Sequence variants of a nanobody against an Asgard YjbQ family protein

The target is a YjbQ family protein from the Asgard group: MSEVIHGEIRVKTNRAIEVTDITSSIQDWVSQKGCQEGIILAFSVHTTAGMVINEAESGLMQDIESQLKEIVPPGAGYKHDRIDSNAHSHIMTSLVSPSETIPISSGSLSMGTWQRVLFVEGDGPRSRRVSMTFIGKTG

The starting nanobody, numbered sequentially along its chain, is: EVQLVESGGGLVQPGGSLTLSCAASGFTVSSIEMAWYRQAPGKKRELVALIWSDGDTDYMDSVKGRFTISRDNAKNSVYLQMNSLRAEDTAVYYCAAEDERTDEISWGQGTLVTVSS

This is the structural model for those sequences.
């Protein structure tokens, strides 16, 4: 019978738009909870921060940051900016999506060699939460 | 209505200490995360310290060991104890409350800290 385990990890971001690798934090949580086989859902509970899975090479991470700014330039006459000066942050998060679902096998995130979970901050610096839900077997 | 009122800023010499206070109303400080930010003239705003709802704390690297964030639930207040102050700590310090439901930050008015001999 599968178990359901809930929790969270915390991310402190330091720049307005920032891509950072949170894979180790997720794996630490998985290990701490004894998750052995199943799936893990990592879900950003914020409308201005999300995540993608890709390579955590510093140049690529910088390219993702710069291309998000190019595709969704801050201050480009958005209607939401009448309320907050962060419409670009909401739109960027909509493009990257708030969550990733990752298989767990033998206590580890079952990803390809170059795959990392990259947290995308759109409105930093902020304190951020990533909700964790595991469904599977523990040891 | 959420309100945050900072106090305790002022002029202090290098190596000195200050305690910043943030009185909150309209919510309970233990129910959400609270933070101190700072912004020096011409610089981007920095997240200095935060206290999570369960009491766990995080700090920016340059202030670790010198600054301490704390809260007093009975007074509904958050504090920043700043020790061993340096000139680069000169900034307007803002208390902030993060509303998880709206993904908004509520800000105080700011209190100026000047570190100068």
């Amino acid at each position: 019978m599968s178990e359901v385990i809930h929790g969270e990890i915390r991310v402190k971001t330091n720049r307005a738009i920032e891509v950072t690798d949170i894979t180790s934090s997720i794996q630490d949580w998985v290990s701490q909870k004894g998750c052995q086989e199943g799936i893990i859902l990592a879900f950003s509970v914020h409308t201005t921060a999300g995540m993608v899975i890709n390579e955590a090479e510093s140049g690529l991470m910088q390219d993702i940051e710069s291309q998000l700014k190019e595709i969704v330039p801050p201050g480009a006459g958005y209607k939401h900016d009448r309320i907050d000066s962060n419409a670009h942050s909401h739109i960027m998060t909509s493009l990257v999506s708030p969550s990733e679902t990752i298989p767990i096998s033998s206590g580890s995130l079952s990803m390809g060699t170059w795959q990392r979970v990259l947290f995308v901050e759109g409105d930093g610096p902020r304190s951020r939460r990533v909700s964790m839900t595991f469904i599977g077997k523990t040891g | 209505e959420v309100q945050l009122v900072e106090s305790g800023g002022g002029l202090v010499q290098p190596g000195g200490s200050l305690t910043l206070s943030c009185a909150a109303s309209g919510f309970t400080v233990s129910s959400i995360e609270m933070a101190w930010y700072r912004q020096a003239p011409g610089k981007k705003r920095e997240l200095v310290a935060l206290i999570w709802s369960d009491g766990d704390t995080d700090y920016m690297d340059s202030v670790k060991g010198r600054f301490t964030i704390s809260r007093d639930n009975a007074k509904n207040s958050v504090y920043l104890q700043m020790n061993s102050l340096r000139a680069e700590d000169t900034a307007v310090y803002y208390c902030a409350a993060e509303d998880e439901r709206t993904d908004e930050i509520s800000w105080g008015q700011g209190t100026l800290v000047t570190v100068s001999s």

All structures and outcomes here are computed predictions, not measurements.

The first mutant carries D54Q in CDR2, and it is predicted to weaken affinity relative to the starting design, our initial reference. Neither molecule is placed reliably on the target, so contacts cannot tell us why, but the mutation removes a negative charge and lengthens the side chain.

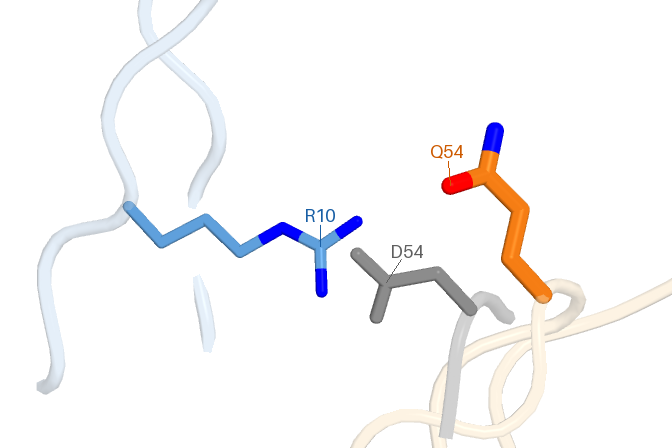
D54Q is shown with target Arg10, with the old side chain in gray, the new one in orange and the target in blue. Only one of the repeated predictions is pictured each time, with dashes for its possible hydrogen bonds; the text follows the consensus of the predictions, so the two can differ.

According to the structural model, I105F in CDR3 decreases binding. A branched aliphatic side chain gives way to a larger aromatic ring, though with the docking still uncertain, a poor fit is only a guess.

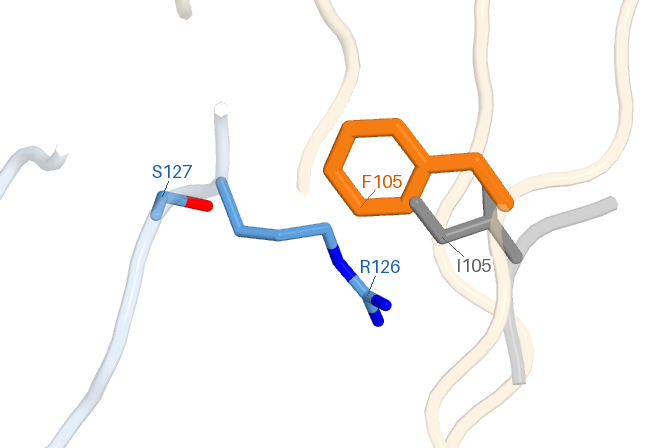
I105F is shown with target Arg126 and Ser127.

The D103E mutant, also in CDR3, is predicted to bind about as well as the reference, so Asp103 stays. There is no trustworthy pose to inspect, but an extra methylene seems tolerable when the carboxylate is kept.

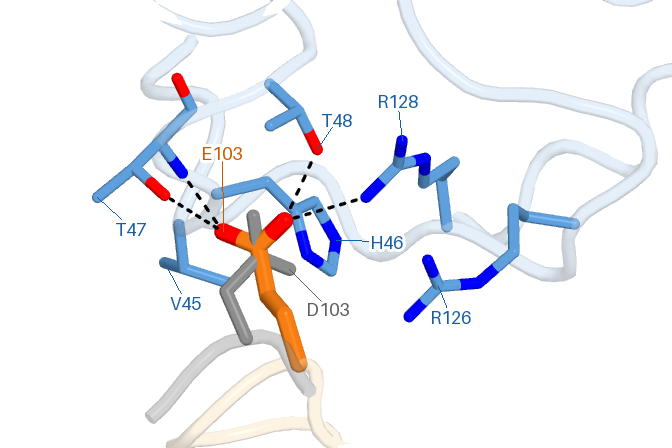
D103E is shown with target Val45 to Thr48, Arg126 and Arg128.

With W52E in CDR2, we expect the target to be bound worse than by the reference. Neither complex is well defined, but the result suggests that a carboxylate is no substitute for the broad indole ring here.

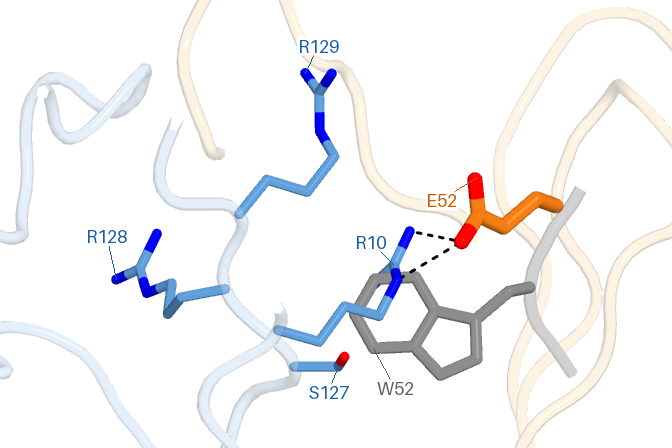
W52E is shown with target Arg10, Ser127, Arg128 and Arg129.

Next to the reference, the D103T mutant is computed to bind worse. Threonine can still hydrogen bond but lacks the charge that aspartate and glutamate share. That may be the difference, although the placement is too uncertain to check.

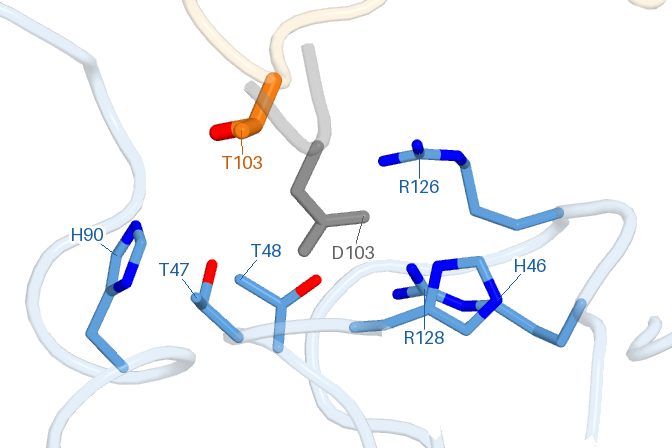
D103T is shown with target His46, Thr47, Thr48, His90, Arg126 and Arg128.

Following D103P, the nanobody is expected to bind less tightly, again without a dependable pose. Proline also removes the charge, and it may pay a further price for restricting the CDR3 backbone.

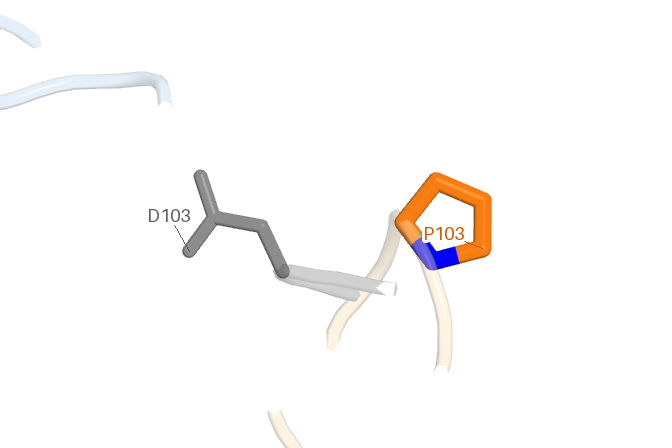
D103P is shown with the old binder laid onto the new pose and no target residue near enough to draw.

Back in CDR2, D54N weakens predicted affinity. The docking remains unresolved, but asparagine is nearly the same shape as aspartate, so together with the glutamine result this points to charge as what matters at position 54.

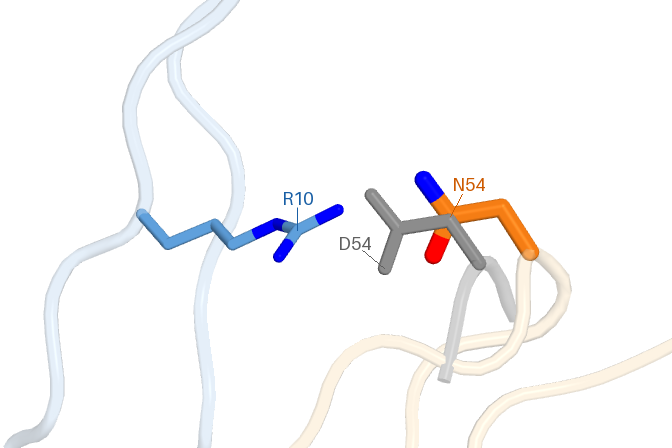
D54N is shown with target Arg10.

In the model, E100H in CDR3 increases binding, and this mutant becomes the reference. The nanobody now settles into a credible pose, with its His100 resting against target Arg129. A glutamate might seem the natural partner for an arginine, so simple charge pairing does not explain the gain. Perhaps a carboxylate is poorly accommodated at this particular spot.

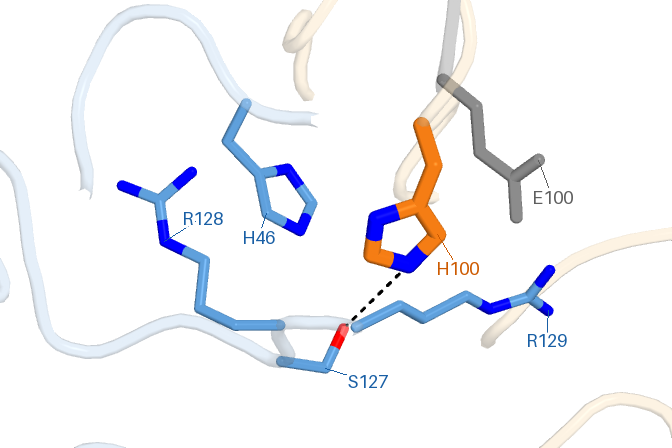
E100H is shown with target His46, Ser127, Arg128 and Arg129.

The E33D mutant, in CDR1, is a stronger predicted binder than the reference and is carried forward with His100. Both acids form a salt bridge to Arg129, on a target strand, but with aspartate the binder's Ser53 also hydrogen bonds to that arginine. The shorter side chain probably holds the guanidinium where CDR2 can reach it too.

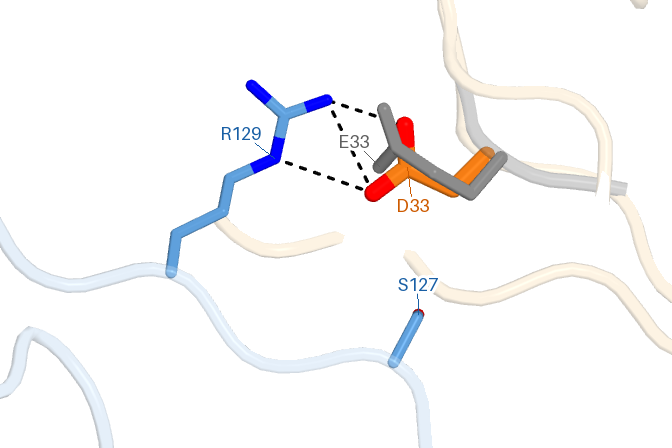
E33D is shown with target Ser127 and Arg129.

After H100A, the target is expected to be bound about as well as by the reference, which keeps His100. The histidine lies against target His46 and Arg129 and hydrogen bonds to the latter, whereas alanine only grazes those residues and target Val45. The histidine's contacts therefore seem to be worth little overall, and its earlier advantage may have come mostly from removing the glutamate.

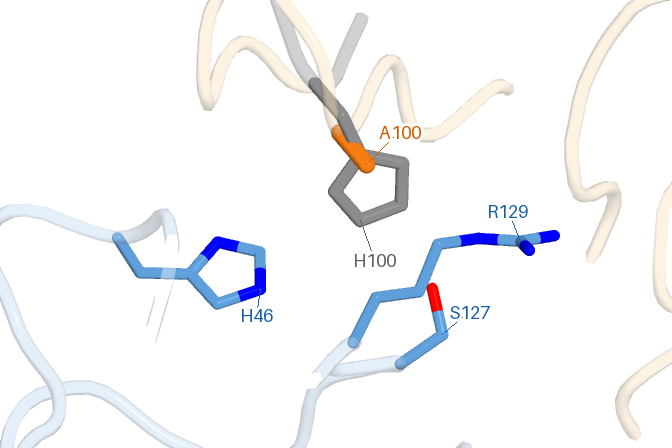
H100A is shown with target His46, Ser127 and Arg129.

Compared with the reference, the D33Y mutant is predicted to bind far worse. Asp33 supplies a salt bridge to target Arg129, and with tyrosine there the nanobody no longer docks convincingly at all. A bulky, neutral ring apparently cannot do the job that either acid does.

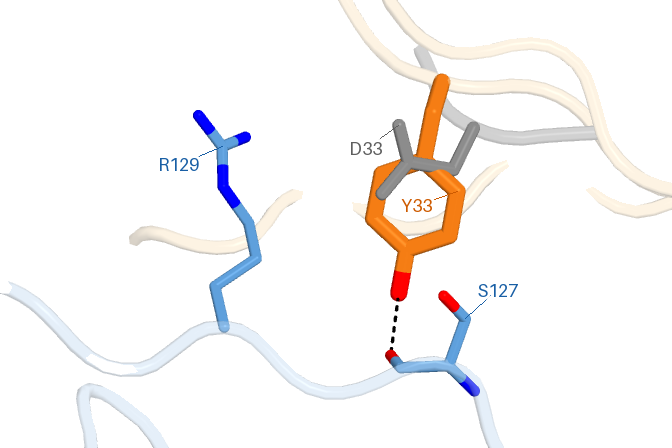
D33Y is shown with target Ser127 and Arg129.

With D54W, the modelled binding is far less tight. In the reference, Asp54 forms a salt bridge with Arg10 on another target strand, while the mutant has no well-defined placement. Loss of that ion pair is the likely cause, and it would also make sense of the two amide substitutions.

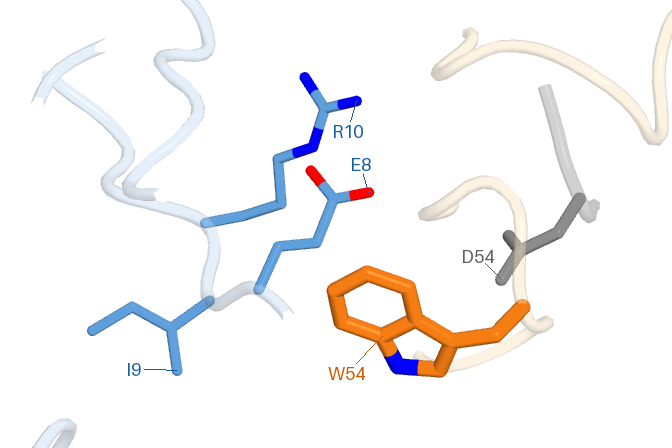
D54W is shown with target Glu8, Ile9 and Arg10.

The CDR2 mutation L50F lowers computed affinity. Leu50 contacts both Lys12 and Ser127 of the target, but phenylalanine keeps only the serine. The binder's Tyr59 gains a backbone hydrogen bond to target Lys12, yet its Leu47 stops packing against that lysine, and its Ser53 and Glu98 lose their respective hydrogen bonds to target Arg129 and Ser127. I read this as a ring too large for the space, unsettling its neighbours.

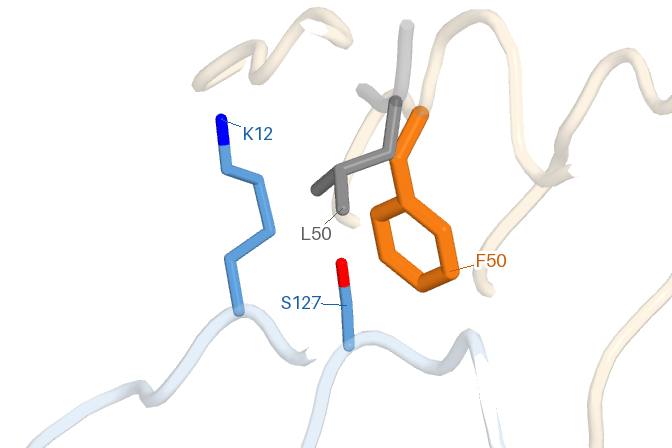
L50F is shown with target Lys12 and Ser127.

According to the model, H100W increases binding, and this mutant, which retains Asp33, becomes the reference. Tryptophan gives up the histidine's hydrogen bond to target Arg129 and its packing with target His46, but still lies against the arginine. Meanwhile the binder's Asp33 gains a hydrogen bond to target Ser127. An indole is a good cation–π partner for arginine, which could explain why it helps where histidine does no better than alanine.

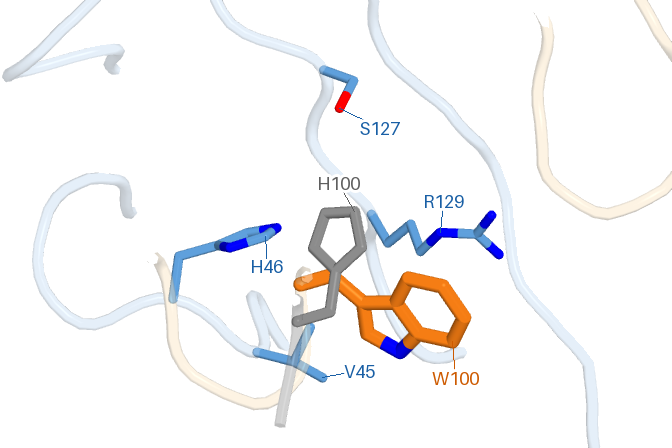
H100W is shown with target Val45, His46, Ser127 and Arg129.

The D54Y mutant is predicted to be a far weaker binder than the reference. Tyrosine packs against target Arg10 and hydrogen bonds to it, but the salt bridge is gone, as is the backbone hydrogen bond between binder Leu47 and target Lys12. As with the other neutral replacements here, the missing charge seems to be the problem.

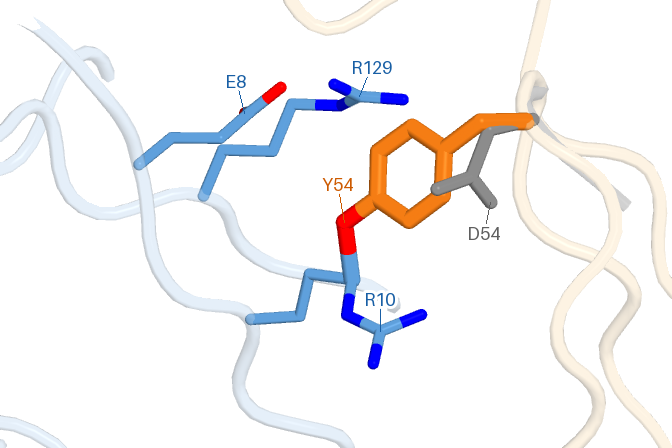
D54Y is shown with target Glu8, Arg10 and Arg129.

Following D58L in CDR2, the target is expected to be bound far worse. Both side chains lie against target Lys12, so the local contacts say little. The losses appear in the binder's framework, where Tyr37 no longer packs against target Pro125, and Leu47 loses both its backbone hydrogen bond to target Lys12 and its packing with target Arg126. An acid near the lysine may help seat this face of the nanobody, even without a salt bridge.

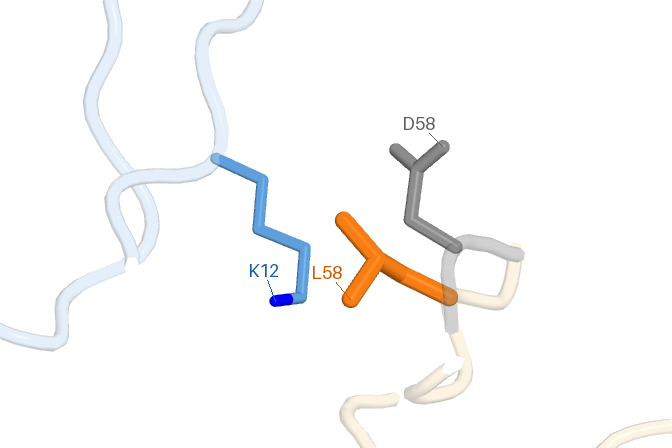
D58L is shown with target Lys12.

Next to the reference, the W52Y mutant binds worse in the prediction. Trp52 spans two target strands, touching Arg10 and Val11 on one and Ser127, Arg128 and Arg129 on the other. Tyrosine retains only Arg10, and binder Glu98 loses a hydrogen bond to target Ser127. Taken with the glutamate substitution, this suggests that the position needs the full breadth of the indole.

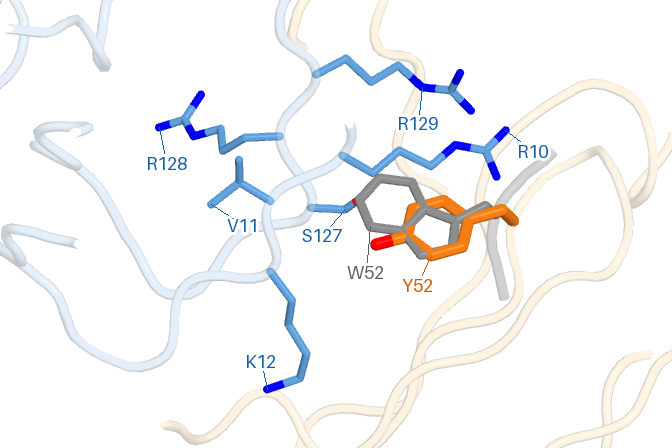
W52Y is shown with target Arg10 to Lys12 and Ser127 to Arg129.

With E98Y in CDR3, the nanobody is predicted to bind about as tightly as the reference, so Glu98 stays. The glutamate hydrogen bonds to the backbone and side chain of target Ser127. Tyrosine instead hydrogen bonds to target His46 and Arg128 and packs against Arg126 and Ser127. Binder Asp103 trades its contacts with target His46 for a hydrogen bond to Thr48, and binder Leu47 loses its backbone hydrogen bond to target Lys12. The gains and losses appear to cancel.

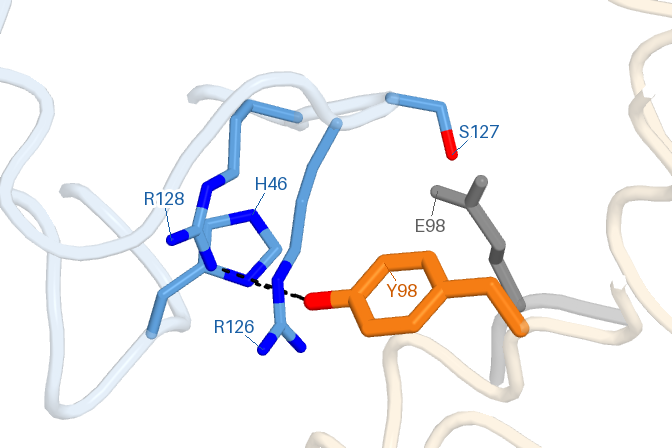
E98Y is shown with target His46, Arg126, Ser127 and Arg128.

The best design overall carries E33D and E100W relative to the start, the latter by way of histidine. It is predicted to bind far better than the starting nanobody, with moderate confidence in the modelled interface.

Its sequence is: EVQLVESGGGLVQPGGSLTLSCAASGFTVSSIDMAWYRQAPGKKRELVALIWSDGDTDYMDSVKGRFTISRDNAKNSVYLQMNSLRAEDTAVYYCAAEDWRTDEISWGQGTLVTVSS

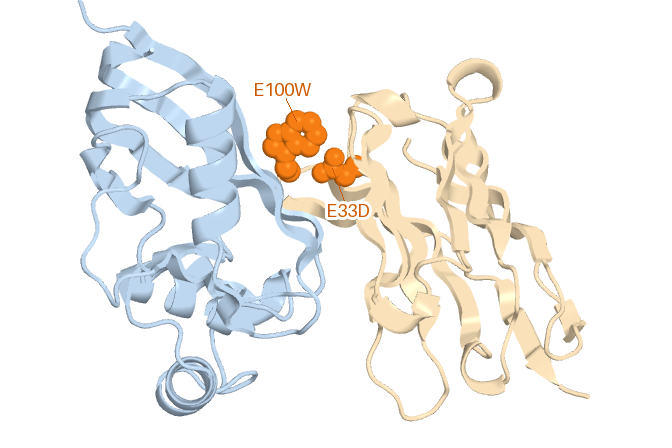
The whole final complex is shown with the target in pale blue, the binder in pale orange and the side chains from E33D and E100W as orange spheres.

What the predictions favor against this target is a binder that meets its basic strand residues with well-placed acids and broad aromatic rings. Target Arg129 takes a salt bridge from binder Asp33, where the shorter acid is preferred, a hydrogen bond from Ser53 and packing from Trp100. Target Arg10 pairs with binder Asp54 and Asp56, although the latter is untested. The binder's Trp52 and Leu50 bridge the two strands, and its Asp58 lies against target Lys12.

Around that core, the binder's framework residues Tyr37 and Leu47 cover target Pro125, and its Ile105 rests against target Arg126. Binder Asp103 forms a salt bridge to target Arg128 and hydrogen bonds to the target loop at His46 and Thr47. An acid at 103 and isoleucine over phenylalanine at 105 seem preferred, though those comparisons come from designs without a reliable pose. Position 98 accepts either glutamate or tyrosine.

The predictions argue against neutral replacements for the binder's acids at 33, 54, 58 and 103, a smaller side chain at 52, and phenylalanine at 50. Nor do they reward negative charge everywhere on this basic surface: at 52 and 100, tryptophan is favored over glutamate.